User: How can a nanobody grip a surface where exposed hydrophobic side chains lie among charged residues and open backbone? The target is the phosphatase-like domain of a beta-lactamase hydrolase-like protein from Betaproteobacteria.

Target: MSQFKPVEDHVFIGPQPSPDDLENARQLGIKTVIDFRLPCETASPNETLVKRFGLDYIPIPVDKALPLERQIDDLDSAMQNKQGPFLLHCATGARAALLLALSRARQNGWTVEQTFAQAQTMGFDLRASPAFSSFVNQVISANTRPADKLIAPEGT

Starting nanobody: QVQLQESGGGLVQAGGSLRLSCAASGSDGDVRLMGWYRQAPGKQRELVAHSFKGGGTNYADSVKGRFTISRDNAKNTVYLQMNSLKPEDTAVYYCNAYITSPGGRFKAYWGQGTQVTVSS

Predicted structure:
Amino acid sequence: MSQFKPVEDHVFIGPQPSPDDLENARQLGIKTVIDFRLPCETASPNETLVKRFGLDYIPIPVDKALPLERQIDDLDSAMQNKQGPFLLHCATGARAALLLALSRARQNGWTVEQTFAQAQTMGFDLRASPAFSSFVNQVISANTRPADKLIAPEGT
Amino acid sequence: QVQLQESGGGLVQAGGSLRLSCAASGSDGDVRLMGWYRQAPGKQRELVAHSFKGGGTNYADSVKGRFTISRDNAKNTVYLQMNSLKPEDTAVYYCNAYITSPGGRFKAYWGQGTQVTVSS
């Protein structure tokens, strides 16, 4: 049985896939694998292994202790520029859920609470990680500020 | 307990049409994905089509333009309209569903299969 969770249309999240899991991904019609592991976390699989199954491979390495907002941008770009369905994975799936939930939070204007609730529907309790919890707060706070706007508000 | 009930298989002449249906019953979970796979004798099981809860669909290249998947989320039922059938479409067609259980666990379920035979 596949360990991949269909968390939204065309998007699956899972732990690090075995070769058998990659064959299952191919049979599920997955076209692109996005891997959030650091290079030091794996003896395999890697780009060569994933491509043997006819799947595209995109690494977006994420340090669990220090996720970066640019990595959400990288996920958004990858999903815009590559064909789905997608498999998003790391060791357990938690980093994948973090970045996907925050991508959707920025797009939909979610609160911190809504962001955690959505990750929970994917099967991941982001509050259990102090680093992830802090990052969610940071990203949501930045999303509600017009910090980069050059046009001043109308005077009152 | 979850059960997937397929129907609509049978024998049809090349160029003909069939409509498969599959209802998922016995689940109190969220049915996120339903779809169809097929397996011909001596071949690997292959994806035919998926229908996601949000309305997204995905098709195997070999069936695009000929097959249409649809689903009724209220009835947890998926349909496969198969038009312009060819002898190479002959296979056992399996319904598949991915369901998130209330405890947050996720499970994949399979039907028993329904035979589709396309004669030339």

Advisor: It must cover the nonpolar patches while satisfying the polar groups it buries. All structures and binding outcomes here are computed, not measured. Numbering is sequential along each chain, with no antibody scheme.

User: Nanobody Phe52, in CDR2, rests against target Asp9, His10 and Phe12. Would the p.Phe52Leu variant bind weaker than the starting design, or stronger?

Advisor: Much weaker, the prediction says. No reliable pose emerges. Leucine is hydrophobic but probably cannot replace the broad, flat ring.

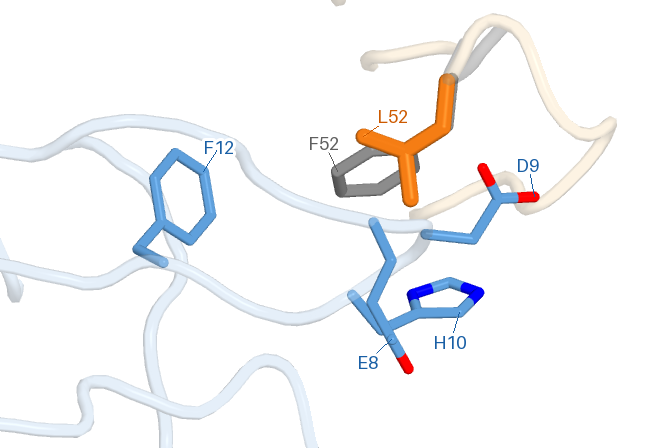
p.Phe52Leu overlaid on the earlier pose near target Asp9, His10 and Phe12, with the old side chain gray, the new orange and target residues blue. Dashes in these pictures mark polar contacts in a single prediction; the text goes by what most predictions agree on, which may be fewer bonds.

User: Consider p.Gly29Asp, at a CDR1 position with no steady target contact. Does it raise, lower or preserve binding?

Advisor: Preserves it, as modelled. Aspartate finds no partner either, and the starting design remains the running best.

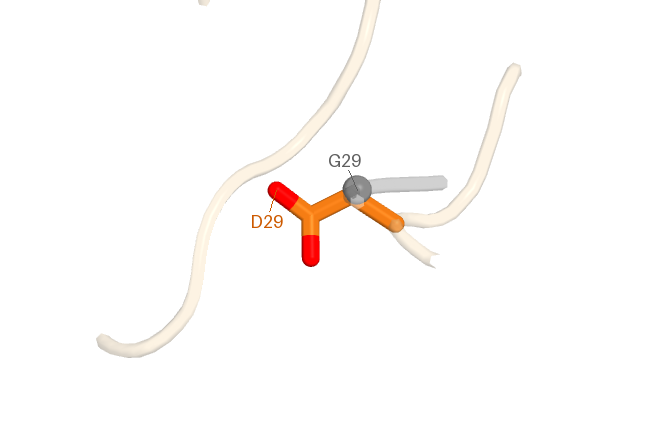
p.Gly29Asp, with no target residue close enough to draw.

User: Tyr98, in CDR3, lies against target Pro6 and Leu28. Is p.Tyr98Trp expected to enhance or reduce affinity?

Advisor: It is expected to reduce it. Tryptophan keeps Pro6 but loses Leu28, and nanobody Arg32 stops packing against Pro6. The larger ring may fit poorly.

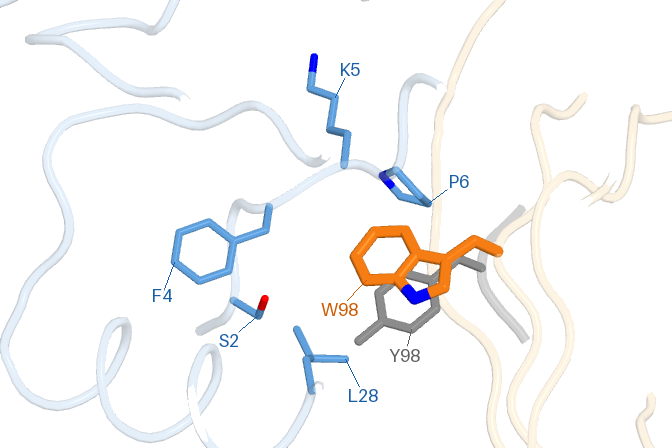
p.Tyr98Trp near target Pro6 and Leu28.

User: In which direction does p.Phe52Asn push binding, replacing the ring beside target Asp9, His10 and Phe12?

Advisor: Sharply downward in the prediction, with no dependable pose. A small polar amide presumably covers this patch badly.

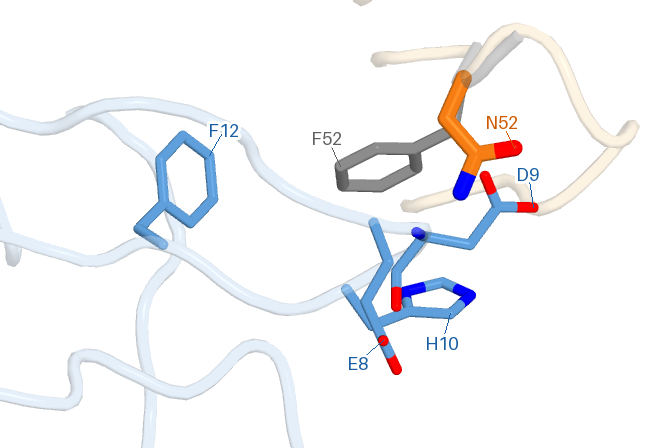
p.Phe52Asn overlaid on the earlier pose near target Asp9, His10 and Phe12.

User: Thr100, in CDR3, makes no steady contact. Would p.Thr100Arg bind weaker than the running best, or stronger?

Advisor: Stronger, by prediction. Arginine lies against target Thr121 and hydrogen-bonds to its backbone, although nanobody Arg32 loses its packing on Pro6. The added reach probably helps. This becomes the running best.

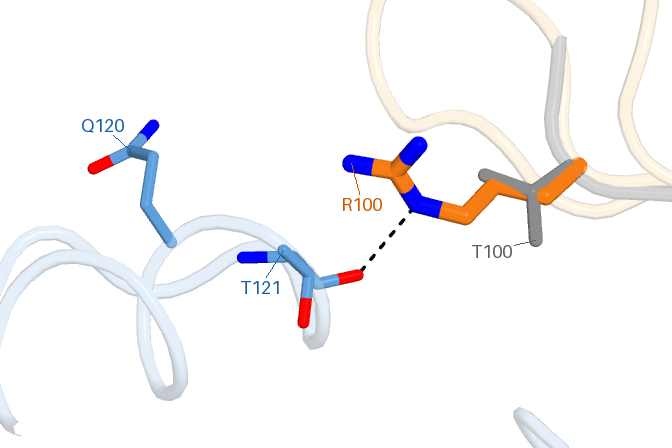
p.Thr100Arg near target Gln120 and Thr121.

User: Consider p.Ala108Glu, where alanine has no steady contact. Does it raise, lower or preserve binding?

Advisor: Predicted binding is preserved. Glutamate reaches target Met1, but touching this probably mobile chain end seems worth little. The mutation is set aside.

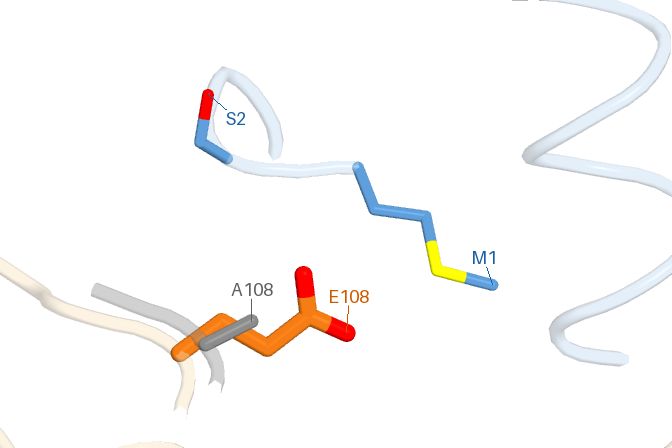
p.Ala108Glu near target Met1 and Ser2.

User: Neither Pro102 nor Ala108 steadily touches the target. Is p.Pro102Ala with p.Ala108Glu expected to enhance or reduce affinity?

Advisor: It is expected to enhance it, and both enter the running best. Ala102 makes no steady contact, Glu108 grazes target Met1 and Ser2, and nanobody Arg100 gains a hydrogen bond to Thr121. Removing proline may let CDR3 settle differently. Since p.Ala108Glu alone is neutral, the gain seems to need p.Pro102Ala, alone or in combination.

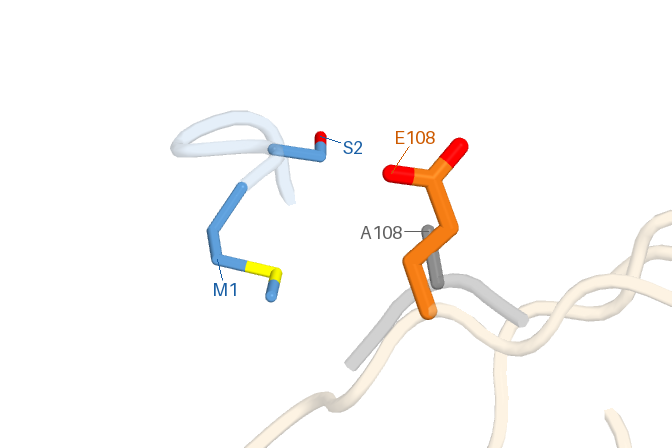
p.Ala108Glu in the double variant, near target Met1 and Ser2.

User: Phe52 covers target Asp9, His10 and Phe12, while Gly103 brushes target Gln120 and Gly123. Which way does p.Phe52Tyr with p.Gly103Ala push binding?

Advisor: Far downward, as computed. Tyr52 keeps Asp9 and His10 but loses Phe12, Ala103 has no steady contact, and nanobody Arg100 loses a hydrogen bond to Thr121. The hydroxyl could displace the ring, or the methyl could disturb CDR3; this variant cannot separate them.

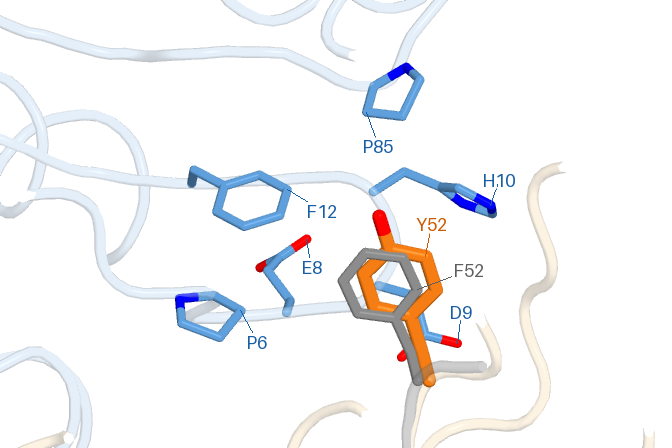
p.Phe52Tyr near target Asp9, His10 and Phe12.

User: Gly55's backbone hydrogen-bonds to target Asp9, and Phe106 sits against target Lys5 and Pro6. Would p.Gly55Arg with p.Phe106Ile bind weaker or stronger?

Advisor: Much weaker, most likely, and the model finds no convincing pose. Arginine might distort the glycine-rich turn, or isoleucine might cover less than the ring. Either or both could be responsible.

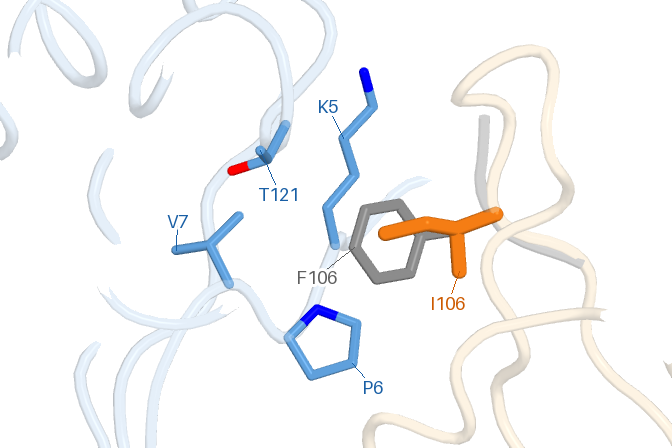
p.Phe106Ile overlaid on the earlier pose near target Lys5, Pro6 and Val7.

User: Consider p.Arg32Asn. This CDR1 arginine now only skims target Pro6, Val7 and Glu8. Is binding raised, lowered or preserved?

Advisor: Lowered greatly in the prediction, leaving no reliable pose. Such light contacts do not explain that. Arginine's charge may matter near acidic Glu8, or it may support the nanobody's loops.

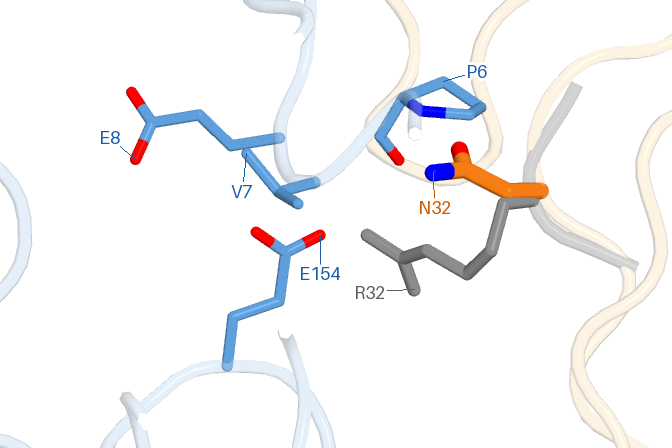
p.Arg32Asn overlaid on the earlier pose near target Pro6, Val7, Glu8 and Glu154.

User: Gly56's backbone hydrogen-bonds to target Asp9, and Gly104 lightly touches target Lys5 and Gln120 through Gly123. Is p.Gly56Leu with p.Gly104Asn expected to enhance or reduce affinity?

Advisor: It is expected to do neither, so both are set aside. Leu56 keeps the backbone bond and lies against Asp9 and His10. Asn104 bonds to Gln120's backbone and meets Thr121. Elsewhere, nanobody Arg32 regains Pro6 packing and a bond to Val7's backbone, and nanobody Asn58 bonds to target His10, but Arg100 loses a bond to Thr121. The gains may be offset by that loss or by loop strain.

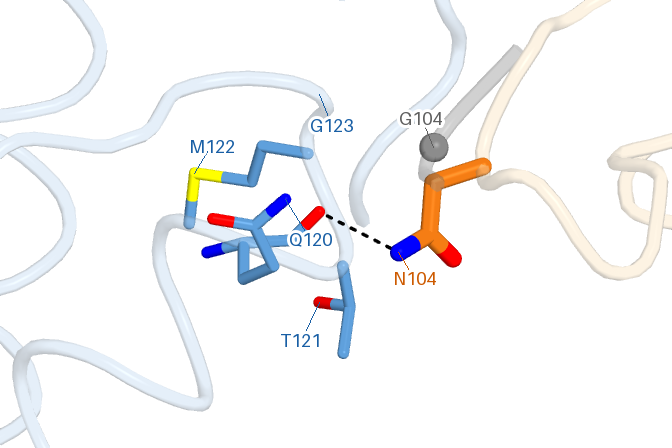
p.Gly104Asn near target Gln120, Thr121, Met122 and Gly123.

User: In which direction does p.Tyr98Phe push binding, given tyrosine's place against target Pro6 and Leu28?

Advisor: Upward, by prediction, making this the running best. Phenylalanine keeps the same partners. This nonpolar spot plausibly prefers a ring with neither a hydroxyl to desolvate nor tryptophan's bulk.

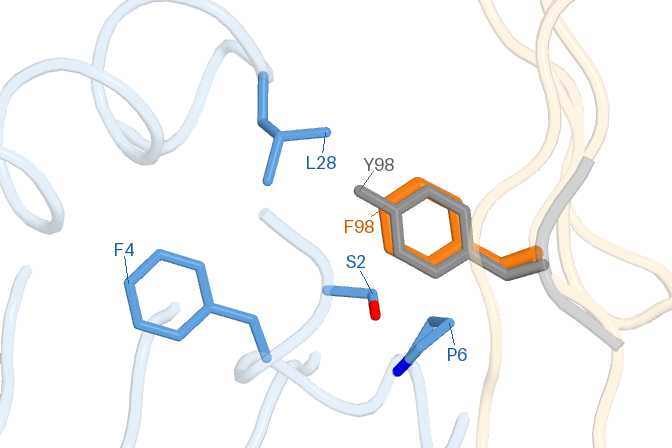
p.Tyr98Phe near target Pro6 and Leu28.

User: Lys107 has no steady target contact. Would p.Lys107Ser bind weaker or stronger?

Advisor: Probably neither; the predictions are roughly equal. Serine also lacks a steady partner, and nanobody Gly104 loses a backbone hydrogen bond to target Lys5 at no evident cost. Lysine stays.

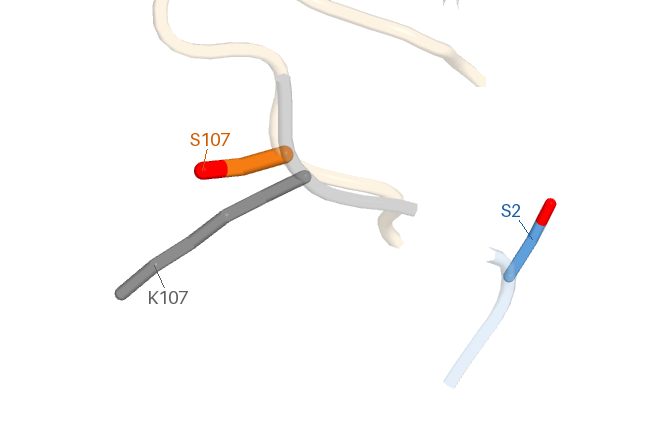
p.Lys107Ser near target Ser2.

User: Consider p.Thr57Val, where threonine just grazes target His10. Does it raise, lower or preserve binding?

Advisor: Preserves it, in the model. Similarly shaped valine grazes His10 too, suggesting the hydroxyl contributes little. Threonine stays.

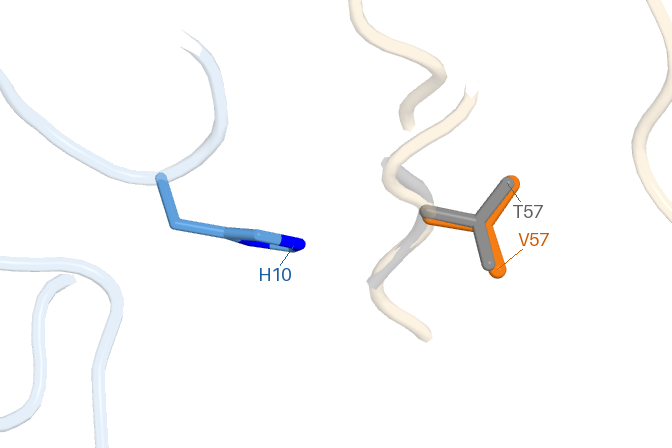
p.Thr57Val near target His10.

User: Is p.Phe52Val, replacing the ring against target Asp9, His10 and Phe12, expected to enhance or reduce affinity?

Advisor: It is expected to reduce it severely. As with leucine and asparagine, no trustworthy pose appears. Valine is probably too small to span the patch.

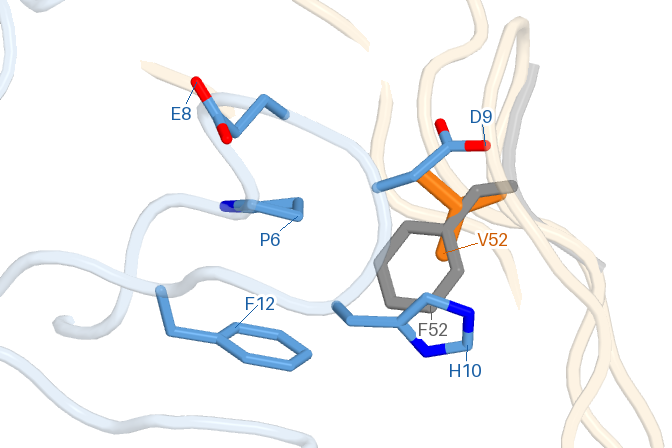
p.Phe52Val overlaid on the earlier pose near target Asp9, His10 and Phe12.

User: Phe106 now lies along target Lys5, Pro6 and Val7. In which direction does p.Phe106Tyr push binding?

Advisor: Nowhere; predicted binding stays put. Tyrosine keeps those partners, so its hydroxyl apparently has room but adds little. Phenylalanine stays.

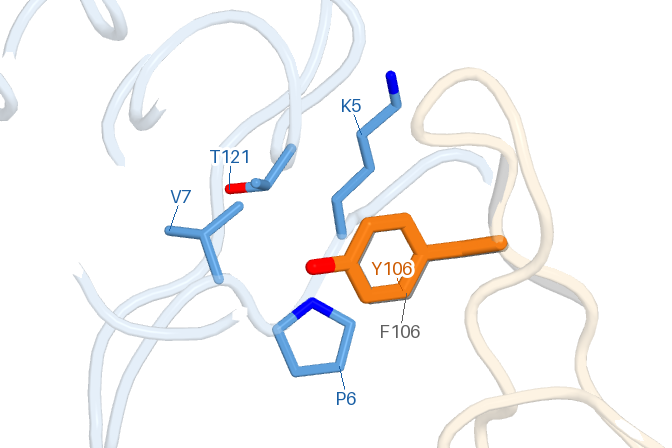
p.Phe106Tyr near target Lys5, Pro6 and Val7.

User: Would p.Lys107Thr, where lysine has no steady partner, bind weaker than the running best, or stronger?

Advisor: Probably neither, as computed. Like serine, threonine makes no steady contact, suggesting this side chain matters little to the interface. Lysine is retained.

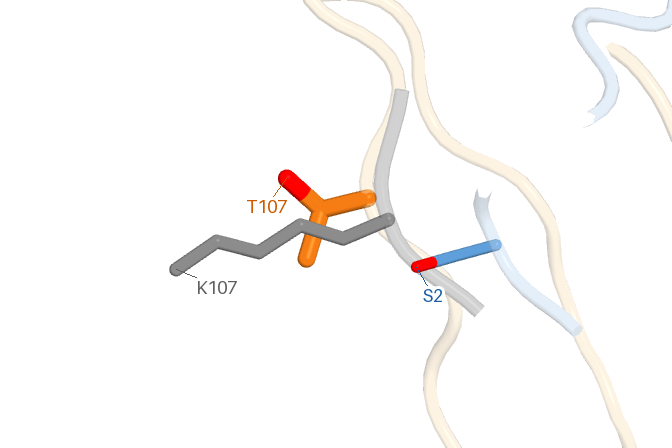
p.Lys107Thr near target Ser2.

User: Which design is best overall?

Advisor: The one carrying p.Tyr98Phe, p.Thr100Arg, p.Pro102Ala and p.Ala108Glu. It is predicted to bind far better than the start, with a confidently modelled interface.

Final nanobody: QVQLQESGGGLVQAGGSLRLSCAASGSDGDVRLMGWYRQAPGKQRELVAHSFKGGGTNYADSVKGRFTISRDNAKNTVYLQMNSLKPEDTAVYYCNAFIRSAGGRFKEYWGQGTQVTVSS

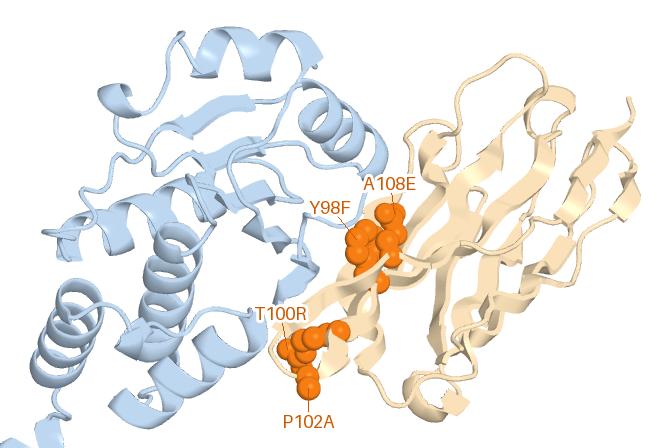
The final complex, with the target pale blue, the nanobody pale orange and side chains that differ from the start as orange spheres.

User: What does this target want from a binder?

Advisor: The predictions favor hydrophobic cover along its N-terminal stretch. That means nanobody Phe52 against target Asp9, His10 and Phe12, Phe98 against target Pro6 and Leu28, and phenylalanine or tyrosine at 106 along target Lys5 to Val7. Nanobody Leu33 also covers Pro6 and Phe12, and Asn58 meets target Pro85, though neither is varied.

On the polar side, the favored design holds target Asp9 with the backbone of nanobody residues 54 to 56, and reaches target Thr121 with Arg100. It keeps Arg32 and pairs Ala102 with Glu108. Nanobody positions 29, 57 and 107 tolerate the substitutions tried.

The predictions argue against smaller, nonaromatic side chains at 52, tryptophan at 98 and asparagine at 32. They also disfavor Tyr52 with Ala103, and Arg55 with Ile106, although those are judged only as pairs.